Student: The target is a DNA-binding protein: MAEIISSVTPWSDISMKSYQWLDECLQKQPSTEKEFQSAWQAYKYLICGKMYAYIGIDDRNGRPIITLKLEPAFSDMLRSKYEDIVPGYYMNKLHWSTVYLDGNVPQDVLADIVYASYKLVRSSLSKKVQQEILKK
The starting nanobody, numbered sequentially along its chain, is: QVQLVESGGGLVQPGGSLRLSCAASGSISDAFVVGWYRQAPGEQRESVASMFGSGRTNYADSVKGRFTISRDNAKNTVALQMNSLKPEDTAVYYCHALRFRDDRWHDYWGQGTQVTVSS

Here is the predicted structure of the unmutated complex.
């Protein structure tokens, strides 16, 4: 980990304080590991080395975001309902969606999105690993 | 796999200029971030300059106004123009690229090029 010091101003300490509930929602998903990516200035949430979500800043407009992997049909429905949910810019747009955290997506909807994303990525792991995670 | 190779380091007097170049063996056009880090003896490696896929740049406060990062995707290169160099800029400079593939993050680092600012 961190023998690297960033002297670049972080995108915001305020955004993590403002989104502590979301951070807690993510971290309670079994076997989730949280890591800070200093080069991207984002918090990543992973299960067994695979990322299912990150919280950061959209570098194009400066808005706070969470970007998550989702089933395409679910993602399409969410984007049709919420203007603050858009395809992931840097990611595979079929599977990755971005939620603007300064918008109007309700917290309970966002919590459902987190769980759906976690389940999707968990399902990509071997059955043995999934069983070990669920026993915890 | 991407290999990064830095060049352009050397010895320069205070107030001088250097241009560092980083050549990539594969495409970095889809990198989330490309950038330059430096490490002085006895110090931790620190971010100096970075450029996001959107073109937005970030600079360490100590180099703002003196250093400029640029990228040429057609040539697969990243450059750092360093002007008004100070003894405090003496360090090994490393090229860095961050990519996301197969649900995993990949950090690529060069081996570094020495910059020495001394009278």
């Amino acid at each position: 980990m961190a023998e690297i010091i960033s002297s670049v101003t972080p995108w915001s300490d305020i955004s993590m304080k403002s989104y502590q509930w979301l951070d807690e929602c993510l971290q309670k998903q079994p076997s989730t590991e949280k890591e800070f990516q200093s080069a991207w200035q984002a918090y990543k949430y992973l299960i067994c080395g695979k990322m299912y979500a990150y919280i950061g800043i959209d570098d194009r407009n400066g808005r706070p975001i969470i970007t998550l992997k989702l089933e395409p049909a679910f993602s399409d429905m969410l984007r049709s309902k919420y203007e603050d949910i858009v395809p992931g810019y840097y990611m595979n747009k079929l599977h990755w969606s971005t939620v603007y955290l300064d918008g109007n997506v309700p917290q309970d909807v966002l919590a459902d999105i987190v769980y759906a994303s976690y389940k999707l990525v968990r399902s990509s792991l071997s059955k043995k690993v999934q069983q070990e995670i669920l026993k915890k | 796999q991407v290999q990064l190779v830095e060049s352009g380091g050397g010895l320069v007097q205070p107030g001088g200029s250097l241009r560092l170049s980083c050549a990539a063996s594969g495409s970095i056009s889809d990198a989330f971030v490309v950038g330059w880090y430096r490490q002085a003896p006895g110090e931790q490696r620190e971010s100096v300059a970075s450029m996001f896929g959107s073109g937005r740049t970030n600079y360490a406060d100590s180099v703002k106004g003196r250093f400029t990062i640029s990228r040429d995707n057609a040539k697969n290169t990243v450059a750092l123009q360093m002007n008004s160099l100070k003894p405090e800029d003496t360090a090994v400079y490393y090229c860095h690229a961050l990519r996301f593939r197969d649900d995993r993050w990949h950090d690529y680092w060069g081996q570094g090029t020495q910059v020495t600012v001394s009278s």

Tutor: All structures and outcomes here are computed predictions, plausible but not confirmed by measurement.

Student: What does Gly53→Lys do in the binder's CDR2?

Tutor: The predicted effect is positive, so this becomes the reference, the design that the next substitution is made on and compared with. Glycine's backbone hydrogen bond to target Tyr90 gives way to lysine packing against that loop residue, while binder Asn58 loses contact with target Val8. Lysine's long hydrocarbon stem probably offers the tyrosine a surface that glycine cannot.

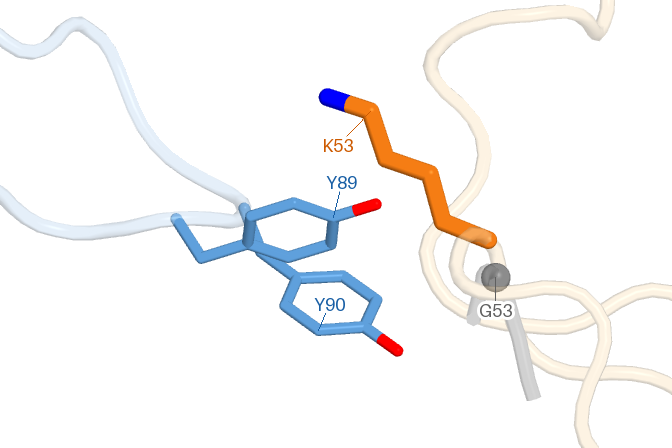
Gly53→Lys beside target Tyr89 and Tyr90, with the old residue in gray, the new in orange and the target's residues in blue. Only one of the repeated predictions is pictured each time, with dashes for its possible hydrogen bonds; the discussion ignores those that don't recur across predictions.

Student: And Arg104→Ser, in CDR3?

Tutor: It is far inferior by the score and is dropped. Arginine hydrogen-bonds to the backbone of target Cys48 and Gly49 and lies against Gly49 and Lys50. Serine may be too small to replace it, but the variant cannot be placed reliably on the target, so its contacts are unknown.

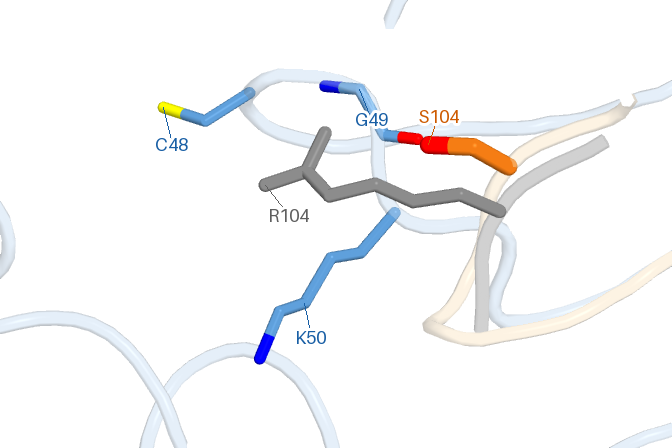
Arg104→Ser, overlaid on the earlier design's pose, with target Cys48, Gly49 and Lys50.

Student: What about Asn58→Ile in CDR2?

Tutor: The modelled interface deteriorates sharply, and Asn58 stays. Asparagine has no stable target contact in the reference, and isoleucine only grazes target Ala39 and Trp40. Elsewhere, binder Ser54 loses hydrogen bonds to target Asp59 and Tyr90, while binder Arg104 loses one to target Gly49 and sits near the like charge of Lys50. These costs seem to outweigh gains such as a hydrogen bond from binder Tyr37 to target Ser38.

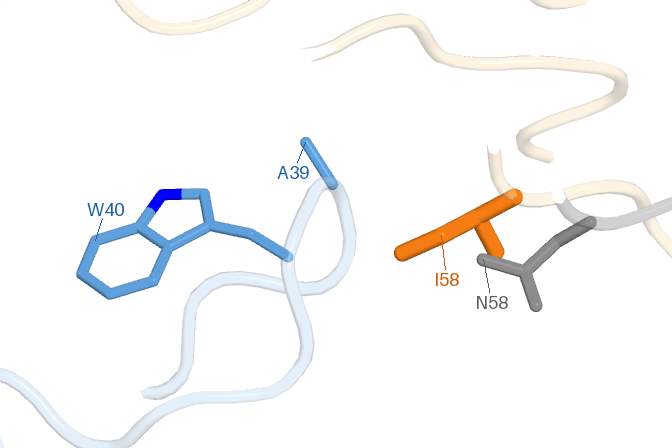
Asn58→Ile with target Ala39 and Trp40.

Student: How does His96→Trp fare in CDR3?

Tutor: Its predicted effect is strongly negative, so histidine remains. His96 just brushes target Ala39, and with tryptophan no dependable binding arrangement emerges. The larger ring may not fit, though there are no contacts to confirm that.

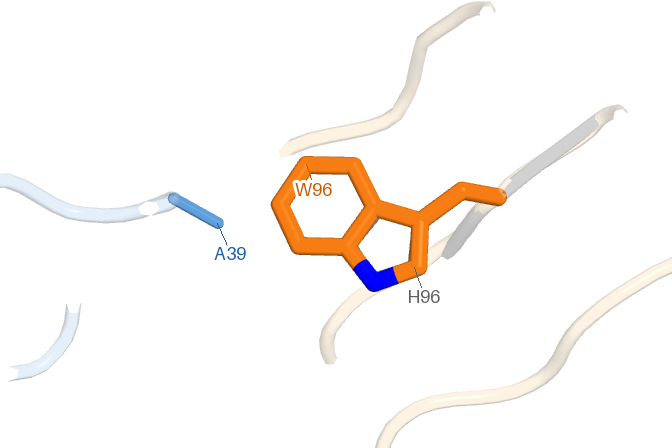
His96→Trp, overlaid on the earlier design's pose, with target Ala39.

Student: What happens with Phe52→Arg in CDR2?

Tutor: The modelled interface improves, and Arg52 joins Lys53 in the reference. Phenylalanine rests against target Trp40 and Asp59. Arginine keeps both contacts and adds a salt bridge to Asp59 and a hydrogen bond to the Trp40 backbone. Giving that acidic residue a positive partner probably more than repays the loss of binder Ser54's backbone hydrogen bond to target Tyr90.

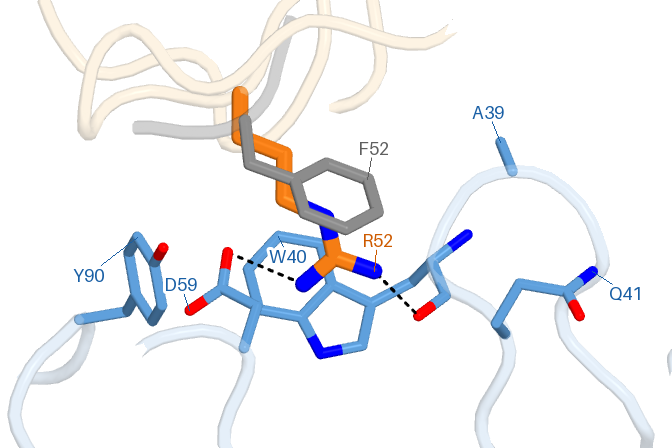
Phe52→Arg with target residues including Trp40, Asp59 and Tyr90.

Student: And Leu98→Gln in CDR3?

Tutor: It is inferior by the score and is not kept. Leucine's packing against target Gln37 is exchanged for a hydrogen bond to target Trp40. The binder also shifts, and its Arg52 and Arg104 lose their hydrogen bonds to the backbones of target Trp40 and Gly49, respectively. The new bond apparently does not cover these losses.

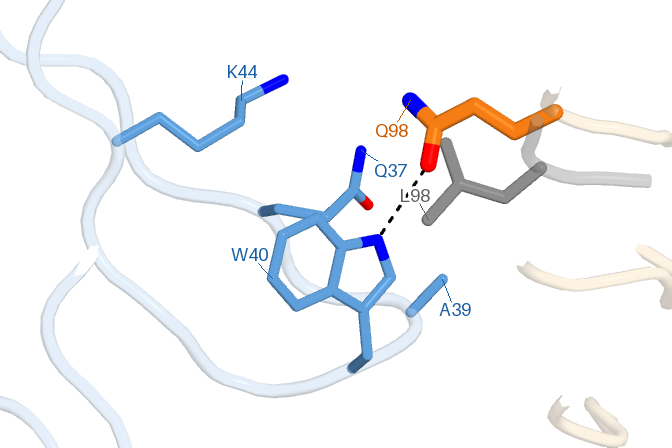
Leu98→Gln with target Gln37, Ala39, Trp40 and Lys44.

Student: What does Trp105→Phe do, further along CDR3?

Tutor: This step is superior by the score, so Phe105 enters the reference. Tryptophan contacts target Trp40, Lys44 and Met51, whereas phenylalanine keeps only the strand residues Lys44 and Met51. Binder Arg104 also stops leaning on target Lys50. The smaller ring may fit more comfortably, but the contacts alone do not explain the gain.

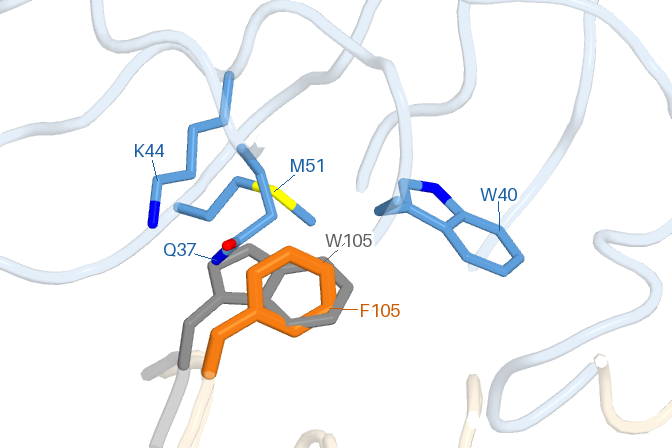
Trp105→Phe with target Gln37, Trp40, Lys44 and Met51.

Student: With Phe105 in place, how does Leu98→Gln do?

Tutor: The predicted effect is again negative, and leucine stays. Glutamine makes the same trade, leaving target Gln37 for a hydrogen bond to Trp40. This time nothing is lost elsewhere, and binder Arg104 and Phe105 even gain contacts. That points to leucine's own nonpolar packing as the valuable feature.

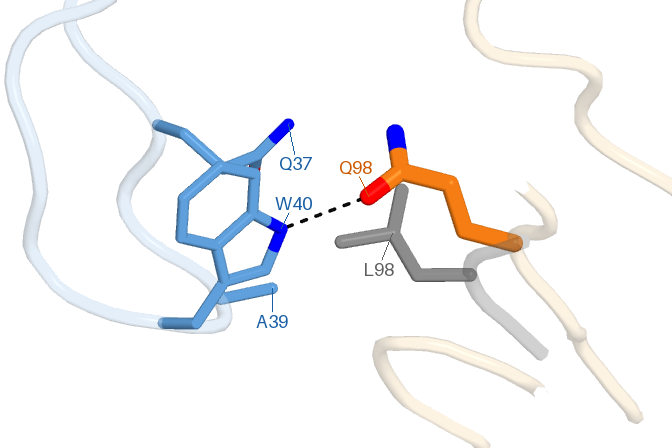
Leu98→Gln with target Gln37, Ala39 and Trp40.

Student: What about Arg52→Leu, back in CDR2?

Tutor: The modelled interface deteriorates greatly, so arginine is retained. Leucine touches target Trp40 and Tyr90 but supplies neither the salt bridge to Asp59 nor the hydrogen bond to the Trp40 backbone. The binder moves, and its Val33 comes away from Trp40. Since arginine beats both phenylalanine and leucine, this site seems to need polar interactions as well as bulk.

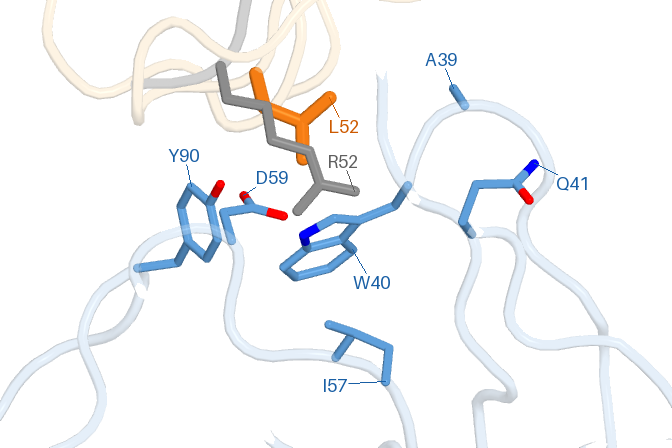
Arg52→Leu with target residues including Trp40, Ile57, Asp59 and Tyr90.

Student: And Phe105→Tyr in CDR3?

Tutor: It is far inferior by the score, leaving the reference unchanged. Tyrosine sits against target Lys44 and Met51 just as phenylalanine does, and the only contact lost is between binder Ser54 and target Tyr89. That hardly explains so large a drop. Perhaps the added hydroxyl is shielded from water without finding a partner.

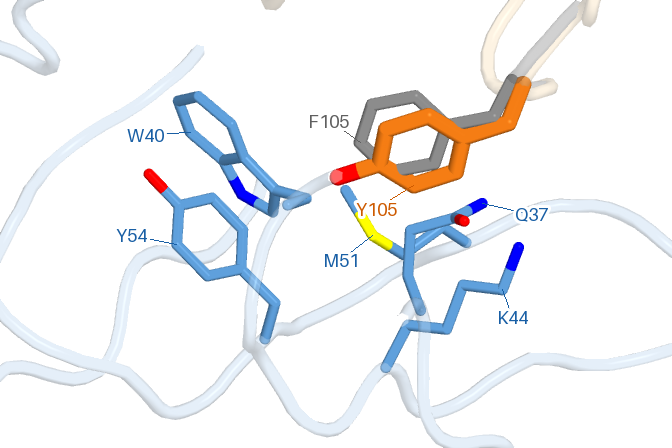
Phe105→Tyr with target residues including Lys44, Met51 and Tyr54.

Student: What comes of Phe32→Tyr in CDR1?

Tutor: The predicted effect is negative, and Phe32 stays. Both rings nestle against target Trp40, Tyr90 and Met91, and tyrosine adds a hydrogen bond to the Tyr90 backbone. Other binder residues gain packing with Trp40 and Tyr90, but binder Phe105 loses target Lys44. That rearrangement may be the cost: an extra hydrogen bond need not be a net gain.

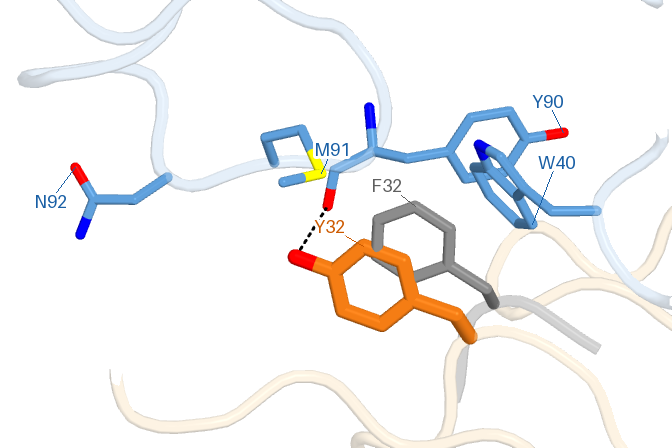
Phe32→Tyr with target Trp40, Tyr90, Met91 and Asn92.

Student: How about Arg56→Tyr in CDR2?

Tutor: It is about level by the score, so the reference keeps arginine. Either side chain lies against target Asp59, and the variant adds a contact between binder Phe105 and target Trp40. Unlike Arg52, Arg56 makes no salt bridge with Asp59, which may be why its charge is dispensable.

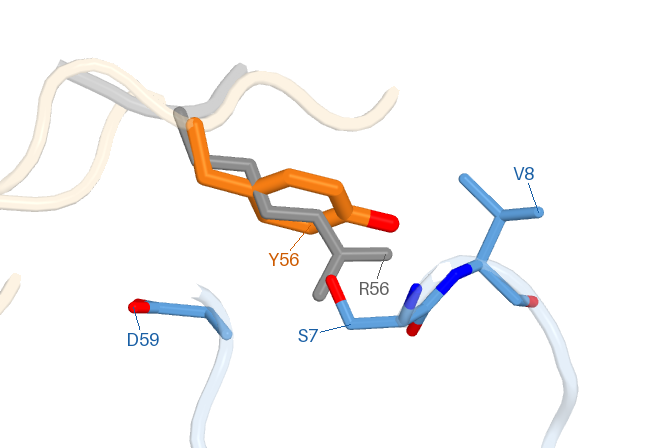
Arg56→Tyr with target Ser7, Val8 and Asp59.

Student: What does Arg104→Thr do in CDR3?

Tutor: The predicted effect is roughly neutral, and it is not carried forward. Threonine gives up arginine's hydrogen bonds to the backbone of target Cys48 and Gly49 and only skims Gly49, while binder Arg56 gains contact with target Val8. Those bonds therefore look nonessential here, and their loss alone is a doubtful explanation for the serine result. Threonine's extra methyl group could matter, as could the intervening substitutions at binder positions 52 and 105.

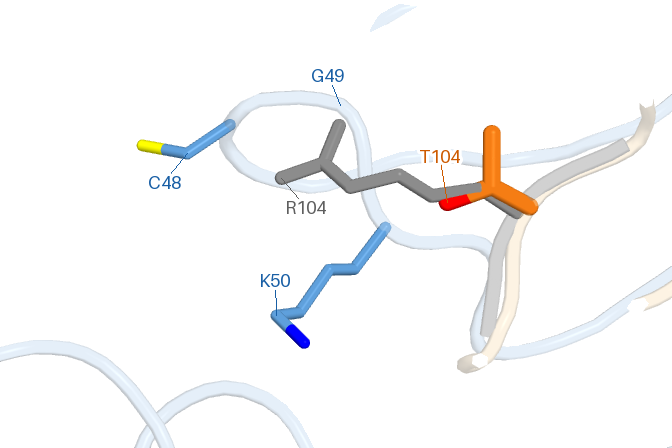
Arg104→Thr with target Cys48, Gly49 and Lys50.

Student: And Val33→Thr in CDR1?

Tutor: The modelled interface deteriorates, so valine remains. Both residues press against target Trp40, and no change in contacts accounts for the result. Threonine has nearly the same shape with a hydroxyl replacing a methyl, which suggests that Trp40 prefers a nonpolar neighbor here.

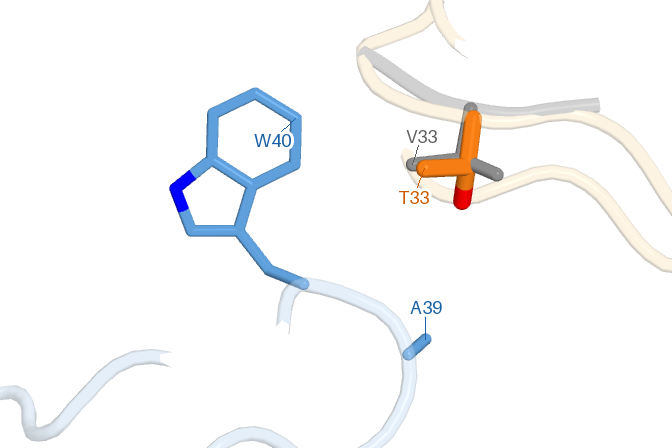
Val33→Thr with target Ala39 and Trp40.

Student: What happens with Phe105→His in CDR3?

Tutor: The predicted effect is strongly negative, and phenylalanine is kept. Its ring rests on target Lys44 and Met51, whereas the histidine variant has no trustworthy placement. A smaller, more polar ring is probably a poor match for methionine and the hydrocarbon part of lysine.

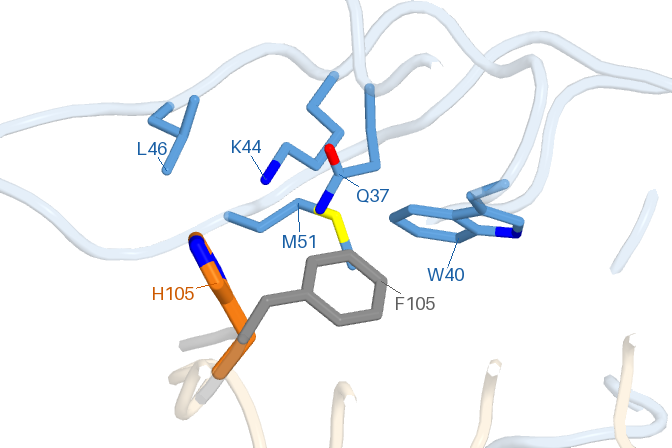
Phe105→His with target residues including Trp40, Lys44, Leu46 and Met51.

Student: Which design is best overall?

Tutor: The one carrying Phe52→Arg + Gly53→Lys + Trp105→Phe, which is far superior to the start by the score and has a confidently predicted interface. Its sequence is: QVQLVESGGGLVQPGGSLRLSCAASGSISDAFVVGWYRQAPGEQRESVASMRKSGRTNYADSVKGRFTISRDNAKNTVALQMNSLKPEDTAVYYCHALRFRDDRFHDYWGQGTQVTVSS

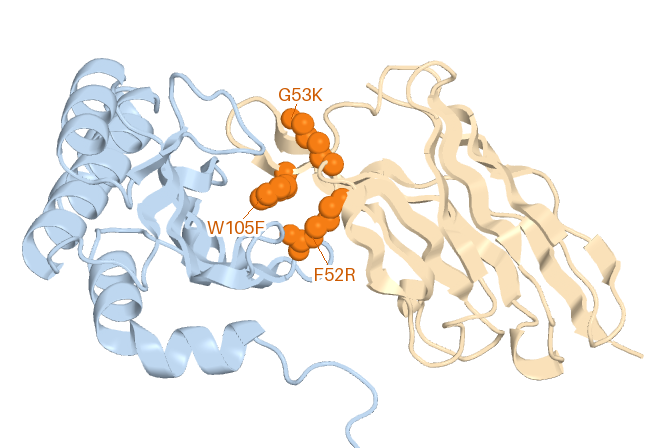
The final complex, with the target in pale blue, the binder in pale orange and the side chains of binder Arg52, Lys53 and Phe105 as orange spheres.

Student: So what does this target want from a binder?

Tutor: The predictions favor nonpolar packing with well-placed charges. In CDR1, Phe32 and Val33 cover target Trp40, with Phe32 also reaching Tyr90 and Met91. In CDR2, arginine at 52 pairs with target Asp59, lysine at 53 rests on target Tyr90, and Ser54 hydrogen-bonds to both target residues. In CDR3, Leu98 meets target Gln37, and phenylalanine at 105 suits target Lys44 and Met51 best among the rings tried.

Binder Phe100 also contacts target Met51, Met91 and Trp96, while binder Asp103 forms a backbone hydrogen bond with Met51 and a salt bridge with Lys69, though no step tests either position. Binder positions 56 and 104 tolerate tyrosine and threonine, respectively, although serine at 104 fares badly in an earlier reference.

The predictions argue against making binder positions 32, 33, 98 or 105 more polar, even where that adds a hydrogen bond. They also disfavor a nonpolar residue at 52, isoleucine at 58 and tryptophan at 96.